Mutating a nanobody against the recombinase IntI4

The target is the site-specific recombinase IntI4 from Gammaproteobacteria, possibly a single domain of it: MNKSPFLQHIIETMREKRYAKRTIEAYIYWIKFYINFHNKQHPAQLNDSDVETFLNFLVIKGKVAAQTQAGALNALSFLYKVIIEKPITLKLNFVRSQRQQKLPNAYLDIHCNKTIKLILNQCIMEKA

The starting nanobody, numbered sequentially rather than by an antibody scheme, is: QVQLVESGGGLVQVGGSLRLSCVVSGSIFGLASIGWYRQAPGKRREMVADISFFDDIDYAGSVKGRFTISRDNAKKTSYLQMNNVKPEDTGVYYCRLDFRGDYWGQGTQVTVSS

Co-folded model of the target and the binder:
């Protein structure tokens, strides 16, 4: 799944816009997660409420820090503004994390990945 | 200004093979789901094969094992390889792109003769 033309297009677009490699990797991570969270539905078919649902999931189930939730929102804002050309509105209504990240980003990425992956797997099983 | 042009249709004998092509003009090819649909006379247009924007492939039950969908992103082209064709495969075949709405080609006729 990592060689999707869709994801490759996003990577190439971000390189042309001079995004840092770590930022590209982070955005691709969140965009892939968002797509899989919505059962691989095309992001162009989704709207603001679907973004809100995902951001709420990250806090309520994923227990992510505010910094992490903000990163996800940044990635999705880029996706919809630059790639889909259907910008999300600035008045999204979602639960904002009040958790503060106390560990380095590399350590947080490891813990967030494991927790989020487990929760995603449970969501998939519940739909079956 | 997205345009889809199908080609490769024609007359083919039962059990034979045919390869359809859909060339897409425009930058959205890599961002879209792309599919093939067909319409027999007097019937509704039906899905034949689809390759999602995320590379999941789906086939109608009636063509599984006989037809293969693929795409070449460098050429902005989708292919439908039709093998072991049957009389019920006769119809007009349409290419579809799905990205912020539907884009359709004008269709290419496939006729299976016995």
């Amino acid at each position: 799944m990592n060689k999707s033309p869709f994801l490759q297009h996003i990577i190439e677009t971000m390189r042309e816009k001079r995004y840092a490699k770590r930022t590209i990797e982070a955005y691709i991570y969140w965009i892939k997660f968002y797509i899989n969270f919505h059962n691989k539905q095309h992001p162009a078919q989704l709207n603001d409420s679907d973004v809100e649902t995902f951001l709420n999931f990250l806090v309520i189930k994923g227990k992510v820090a505010a910094q992490t939730q903000a990163g996800a929102l940044n990635a999705l804002s880029f996706l919809y503004k630059v790639i889909i050309e259907k910008p999300i509105t600035l008045k999204l209504n979602f639960v904002r994390s009040q958790r503060q990240q106390k560990l380095p980003n590399a350590y947080l990425d490891i813990h967030c990945n494991k927790t989020i992956k487990l929760i995603l797997n449970q969501c998939i099983m519940e739909k079956a | 200004q997205v345009q889809l042009v199908e080609s490769g249709g024609g007359l083919v004998q039962v059990g034979g093979s045919l390869r359809l092509s859909c060339v897409v003009s425009g930058s959205i090819f890599g961002l879209a789901s792309i599919g093939w649909y067909r319409q027999a006379p007097g019937k509704r247009r039906e899905m034949v094969a689809d390759i999602s924007f995320f590379d999941d492939i789906d086939y109608a039950g009636s063509v599984k094992g006989r037809f293969t969908i693929s795409r070449d992103n460098a050429k902005k082209t989708s292919y439908l390889q039709m093998n072991n064709v049957k009389p019920e495969d006769t119809g007009v075949y349409y290419c579809r792109l799905d990205f912020r709405g539907d884009y359709w080609g004008q269709g290419t006729q496939v006729t299976v003769s016995s």

Every structure here, and every gain, loss or tie, is a computed estimate rather than a measurement.

Step 1 makes Phe54Tyr, Asp58Asn and Arg100Lys. In CDR2, Phe54 rests against the target's Ser4, Leu7, Ile35 and Lys40, while Asp58 has no lasting contact. Arg100, in CDR3, touches target Ile84, hydrogen-bonds to its backbone and forms a salt bridge with Glu85. The modelled interface improves, and this design becomes the reference. Tyr54 keeps the ring's contacts and adds a hydrogen bond to target Asn36, whereas Lys100 keeps only the backbone bond. The new bond may help, but no mutation can be credited separately.

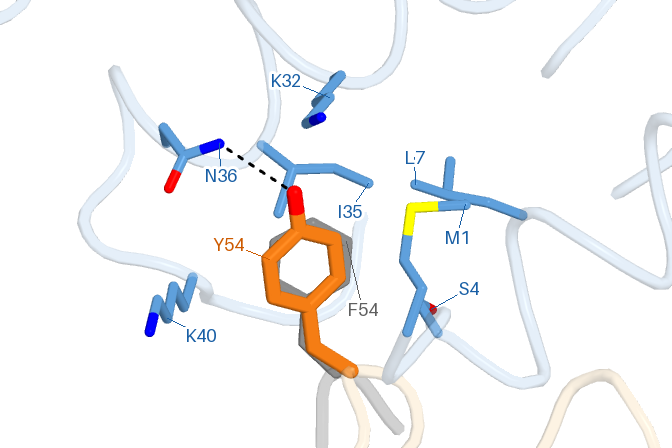
Phe54Tyr near target Leu7, Ile35, Asn36 and Lys40, with the old side chain gray, the new one orange and target residues blue. Here and below, any dashes link polar atoms that lie close in one sampled model; the text counts only contacts that most of the models share.

Step 2 tries Phe53Met, Tyr54Glu and Asp55Gln in CDR2. Phe53 nestles among the target's Phe6, Ile35, Lys40, Gln41, His42 and Pro43, with a backbone hydrogen bond to Ser4. Tyr54 sits as just described, and Asp55 grazes the target's N-terminal residues. The modelled interface deteriorates sharply, so the reference stays. No reliable binding pose emerges, probably because two rings leave a largely nonpolar patch at once.

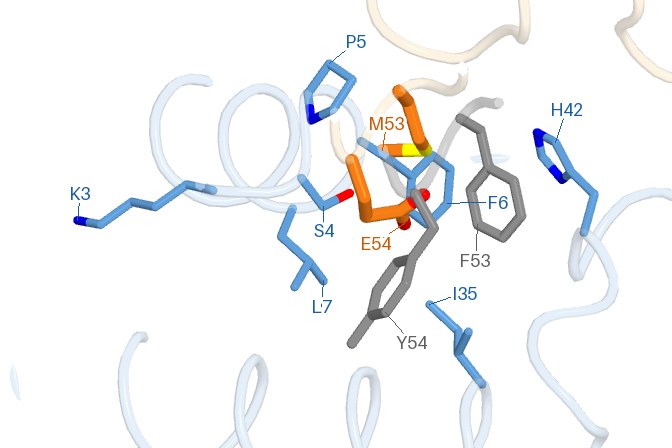
Phe53Met and Tyr54Glu, overlaid on the reference pose, near target Phe6, Leu7, Ile35 and His42.

Step 3 is Leu31Ser, in CDR1. The leucine lies against target Phe6 and His9, and its backbone hydrogen-bonds to His42. A large deterioration follows, and the mutation is dropped. The nanobody can no longer be placed with confidence. Serine has the same backbone groups, so the likely loss is leucine's hydrophobic bulk.

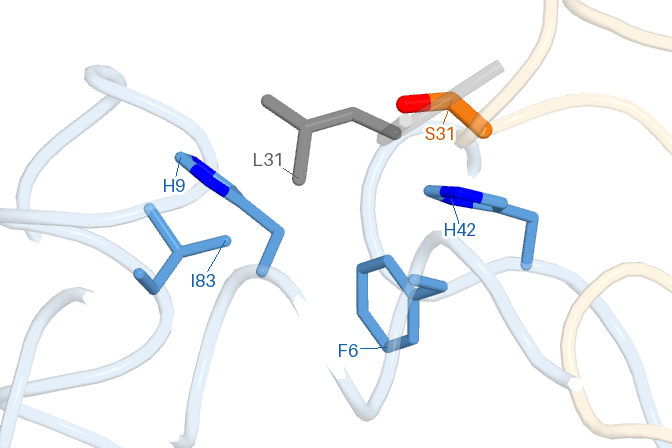
Leu31Ser beside target Phe6, His9, His42 and Ile83.

Step 4 combines Phe53Val, Tyr54Arg and Asp55Asn, replacing the two rings that flank target Ile35 and the aspartate that brushes its N-terminus. The modelled interface deteriorates severely, and the reference stands. The pose becomes uncertain. Valine probably underfills the space, and arginine could bring positive charge near target Lys40.

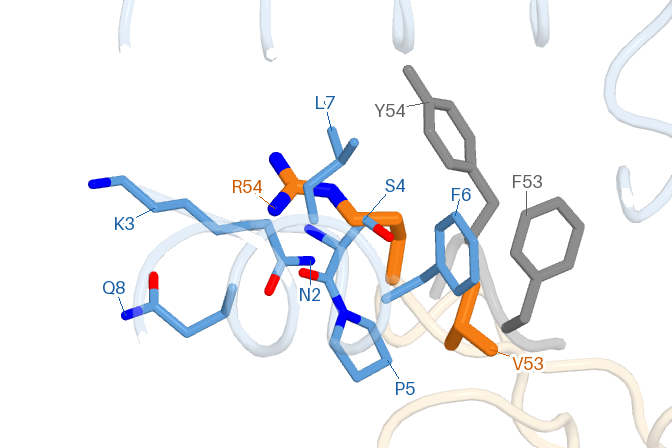
Phe53Val and Tyr54Arg, overlaid on the reference pose, near target Ser4, Pro5, Phe6 and Leu7.

Step 5 pairs Tyr54Phe with Asp56Glu. Tyr54 supplies the hydrogen bond to target Asn36, and Asp56 a salt bridge to target Lys40. The modelled interface is essentially unchanged, and the reference is kept. Phe54 still meets Leu7, Ile35 and Lys40, and Glu56 preserves the bridge. Ring and charge seem to matter more than the hydroxyl or the acid's length, which casts doubt on the Asn36 bond as the source of the gain in step 1.

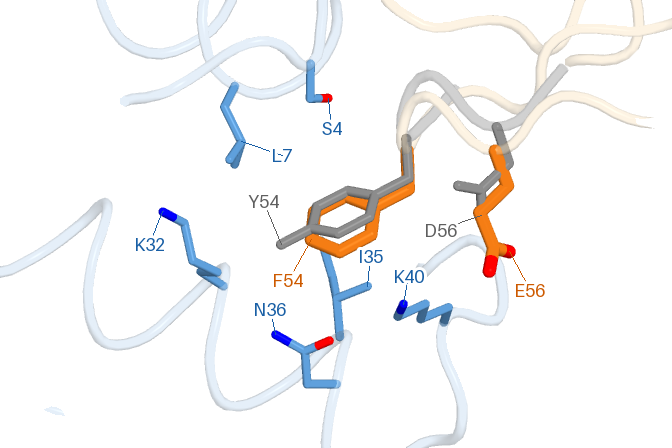
Tyr54Phe and Asp56Glu near target Leu7, Ile35, Asn36 and Lys40.

Step 6 introduces Ala32Tyr, Ser52Asn and Lys100Met. Ala32 skims target His42, Ser52 has no steady partner, and Lys100 bonds to the backbone of target Ile84. The modelled interface deteriorates greatly, and all three are discarded. There is no trustworthy pose to inspect. Tyrosine may crowd His42, and methionine cannot replace lysine's polar tip, but these effects cannot be separated.

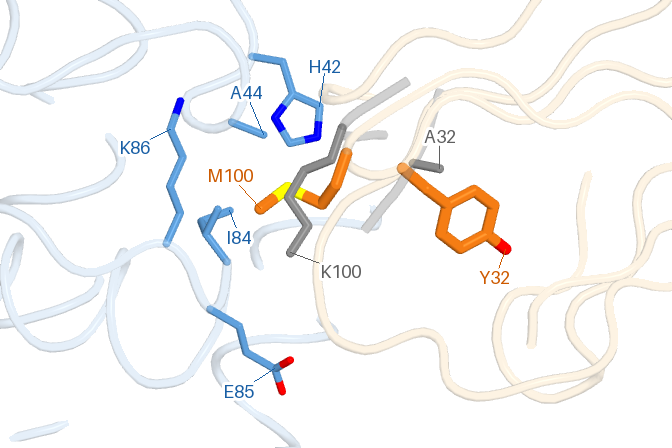
Ala32Tyr and Lys100Met, overlaid on the reference pose, near target His42, Ile84 and Glu85.

Step 7 tests Tyr54His, changing the ring that touches target Ser4, Leu7, Ile35, Asn36 and Lys40. The modelled interface deteriorates, so tyrosine stays. His54 reaches only Lys40. A smaller, more polar ring apparently covers Leu7 and Ile35 less well than tyrosine or phenylalanine does.

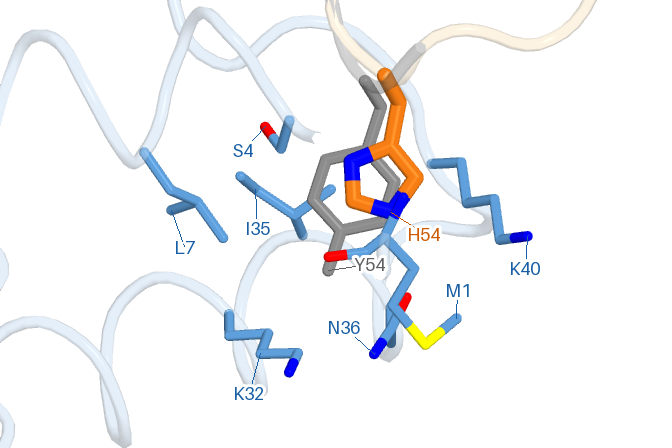
Tyr54His among target Leu7, Ile35, Asn36 and Lys40.

Step 8 makes Leu31His and Asp56Ala. Leu31 covers target Phe6 and His9, while Asp56 pairs with target Lys40. The result is a steep deterioration, and neither is retained. No dependable pose is found. Losing the leucine was enough for this in step 3, so the cost of removing the salt bridge remains unknown.

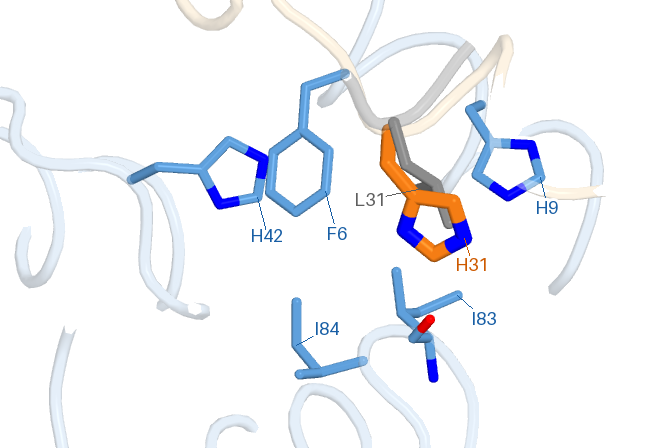
Leu31His near target Phe6, His9, His42 and Ile83.

Step 9 is Phe53Arg, at the ring enclosed by target Phe6, Ile35 and the stretch from Lys40 to Pro43. The modelled interface deteriorates drastically, leaving the reference in place. The complex has no convincing arrangement, plausibly because a flexible, charged side chain is costly to bury in this pocket.

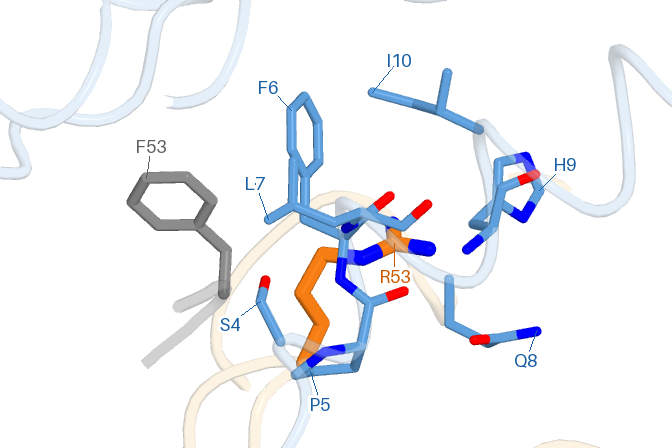
Phe53Arg, overlaid on the reference pose, near target Ser4, Phe6 and Leu7.

Step 10 brings Gly30Pro, Tyr54Phe and Asp55Thr. Gly30, in CDR1, lightly touches target Pro5 and Phe6, Tyr54 covers Leu7 and Ile35, and Asp55 skirts the target's N-terminus. The modelled interface deteriorates, and the set is dropped. Pro30 meets target His9, Phe54 also touches Lys32, and Thr55 hydrogen-bonds to Lys40, which Phe53 stops touching. These contacts do not readily explain the decline. Since Phe54 was tolerated in step 5, suspicion falls on the other two mutations.

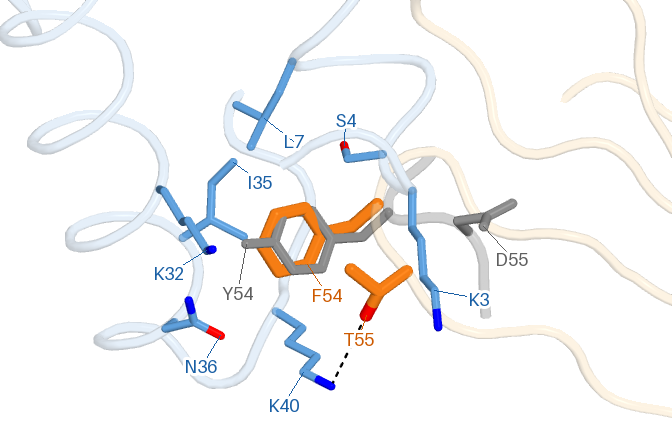
Tyr54Phe and Asp55Thr near target Ser4, Leu7, Lys32, Ile35 and Lys40.

Step 11 tries Phe99Leu in CDR3, where the ring leans on target His42, Ala44 and Ile84. The modelled interface deteriorates heavily, so phenylalanine stays. The pose is no longer well defined. Hydrophobicity alone seems insufficient here, and a broad, flat ring may be needed to span these residues.

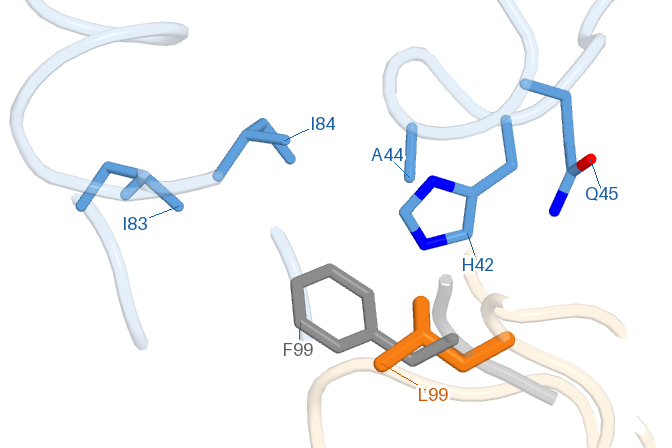
Phe99Leu beside target His42, Ala44 and Ile84.

Step 12 makes Gly30Ser and Ser33Asp in CDR1. Gly30 only grazes target Pro5 and Phe6, and Ser33 has no consistent contact. The modelled interface improves, and both enter the reference. Ser30 sits against Pro5 and hydrogen-bonds to target His9 and, backbone to backbone, to Phe6. Asp33 merely brushes target His42. Serine is the likelier contributor, though it is not tested alone. Proline, tried here earlier, lacks both its hydroxyl and its backbone NH.

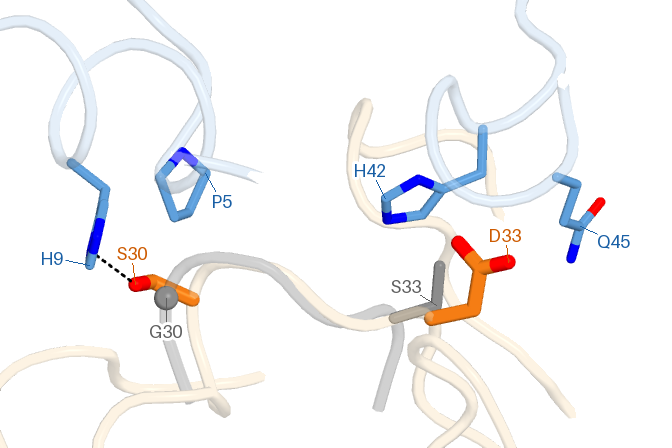
Gly30Ser and Ser33Asp near target Pro5, His9, His42 and Gln45.

Step 13 is Asp98Gly, at a CDR3 residue in faint contact with target Gln45. An improvement results, giving a new reference. Gly98 itself hardly reaches target His42, but Leu31 gains contact with target Ile83, and Lys100 now lies against Ile84 and bonds to the backbone of Glu85. The benefit looks indirect: removing the side chain may let the loops settle closer.

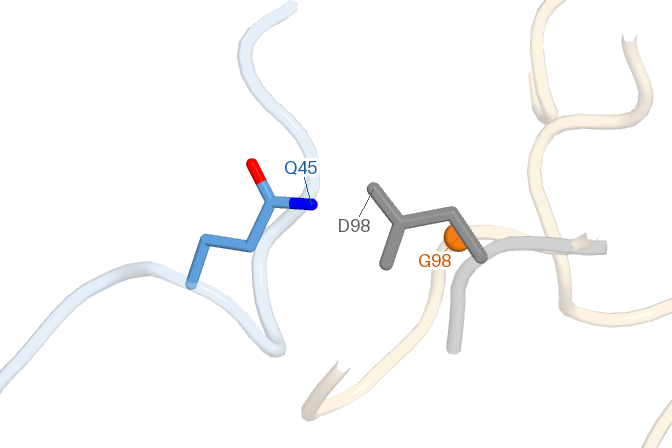
Asp98Gly beside target Gln45.

Step 14 combines Leu31Asn, Asp33Glu and Tyr54Asp. Leu31 contacts target Phe6, His9 and Ile83, Asp33 skims His42 and Gln45, and Tyr54 now touches Leu7, Ile35 and Lys40. The modelled interface deteriorates sharply, and the reference holds. No credible pose remains, probably because two hydrophobic anchors become small and polar together.

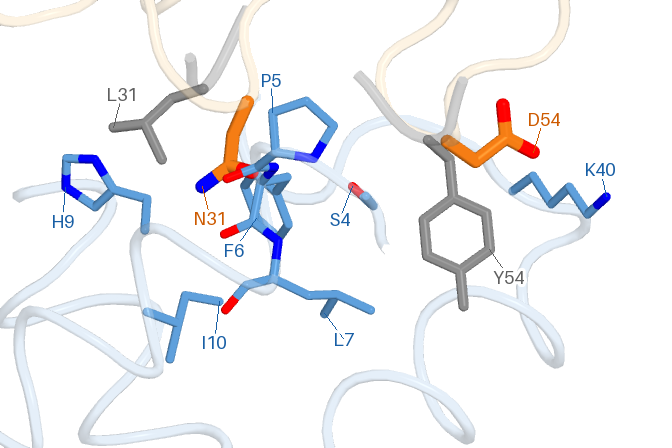
Leu31Asn and Tyr54Asp, overlaid on the reference pose, near target Phe6, Leu7, His9 and Lys40.

Step 15 tests Leu31Val, at the side chain spanning target Phe6, His9 and Ile83. The modelled interface deteriorates, and leucine is kept. Val31 retains Phe6, His9 and the backbone bond to His42, but misses Ile83. The binder's Ser30 loses its bond to His9, although its Asp55 gains contact with target Ser4. Valine appears nonpolar enough to hold the pose, unlike serine, yet too short to fill the site.

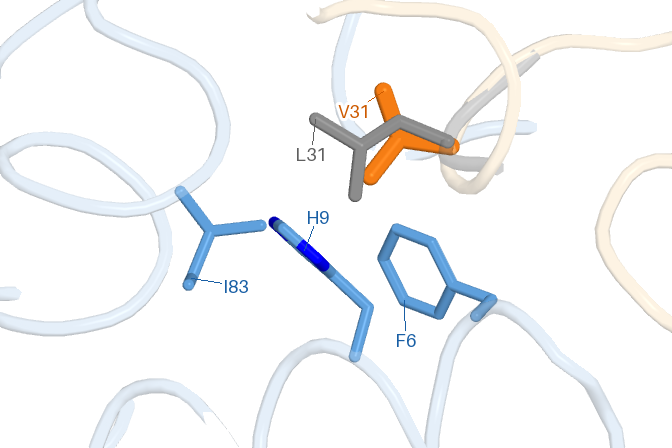
Leu31Val beside target Phe6, His9 and Ile83.

Step 16 makes Phe53Leu, at the ring reaching from target Phe6 and Ile35 across to residues 40 to 43. The deterioration is large, and the reference is unchanged. Leu53 keeps Phe6, Ile35, His42 and the Ser4 backbone bond, but loses Lys40, Gln41 and Pro43. The binder's Ser30 lets go of target His9, and a new bond from Tyr54 to the backbone of target Lys32 does not compensate. Leucine probably leaves part of the pocket empty.

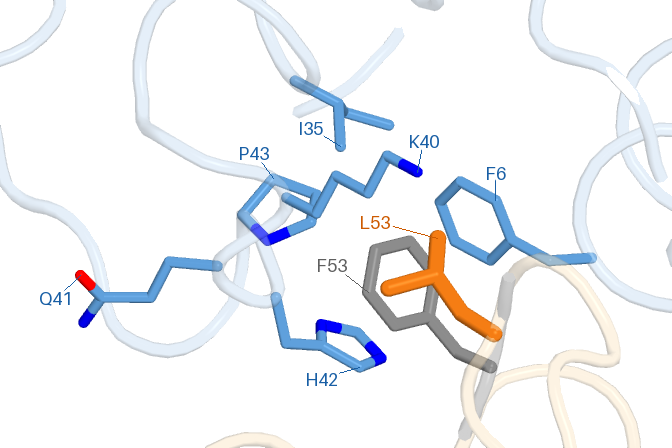
Phe53Leu among target Phe6, Ile35, Lys40, Gln41, His42 and Pro43.

Step 17 puts Phe53Ile into the same pocket between target Phe6, Ile35 and His42. The modelled interface deteriorates, so phenylalanine remains. Ile53 keeps only Phe6, His42 and the Ser4 bond, while the binder's Ser30, Leu31 and Tyr54 lose target His9, Ile83 and Leu7 respectively. Underfilling again seems likely, but the contacts do not explain why isoleucine costs less than leucine.

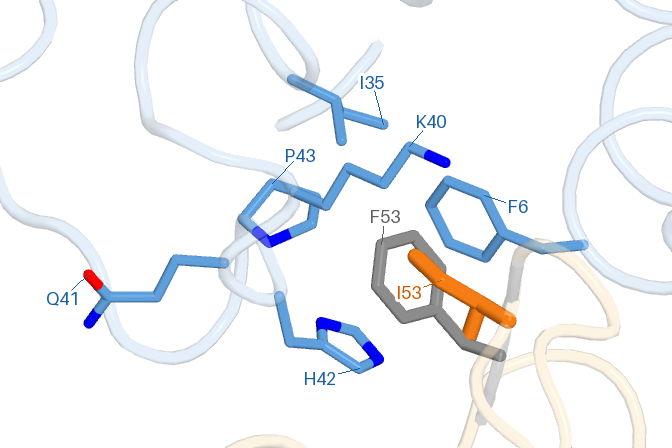
Phe53Ile among target Phe6, Ile35, Lys40, Gln41, His42 and Pro43.

The best design is the reference from step 13, carrying Gly30Ser, Ser33Asp, Phe54Tyr, Asp58Asn, Asp98Gly and Arg100Lys. Its modelled interface is confidently placed and greatly improved over the start.

Its sequence is: QVQLVESGGGLVQVGGSLRLSCVVSGSIFSLADIGWYRQAPGKRREMVADISFYDDINYAGSVKGRFTISRDNAKKTSYLQMNNVKPEDTGVYYCRLGFKGDYWGQGTQVTVSS

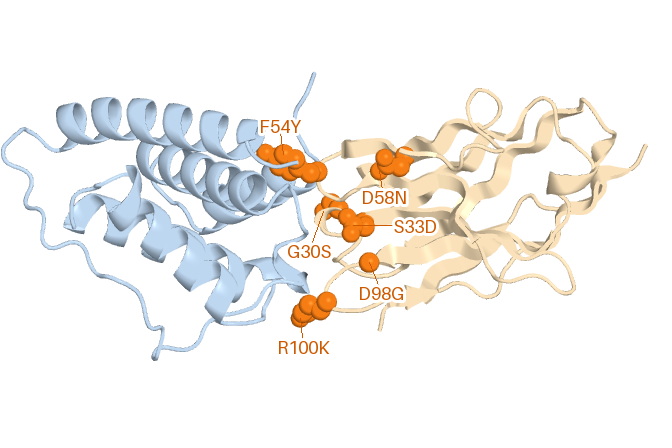
The whole final complex, with the target pale blue, the binder pale orange and side chains that differ from the start as orange spheres.

Against this target, the predictions favor four hydrophobic anchors on the binder. Leu31 spans target Phe6, His9 and Ile83, and Phe53 fills the pocket between Phe6, Ile35 and residues 40 to 43. Tyrosine or phenylalanine at 54 covers target Leu7 and Ile35, and Phe99 lies across His42, Ala44 and Ile84.

Around these anchors they favor glycine at 98 and, on the evidence of combined mutations only, serine at 30 facing target His9, an acid at 56 facing Lys40, and lysine at 100 beside the backbone of Ile84 and Glu85. The framework's Arg71 and Asn73 touch target Pro5 but are untested. The changes to avoid are those that shrink an anchor or make it polar or charged: even nonpolar replacements at 31, 53 and 99 are predicted to weaken the interface.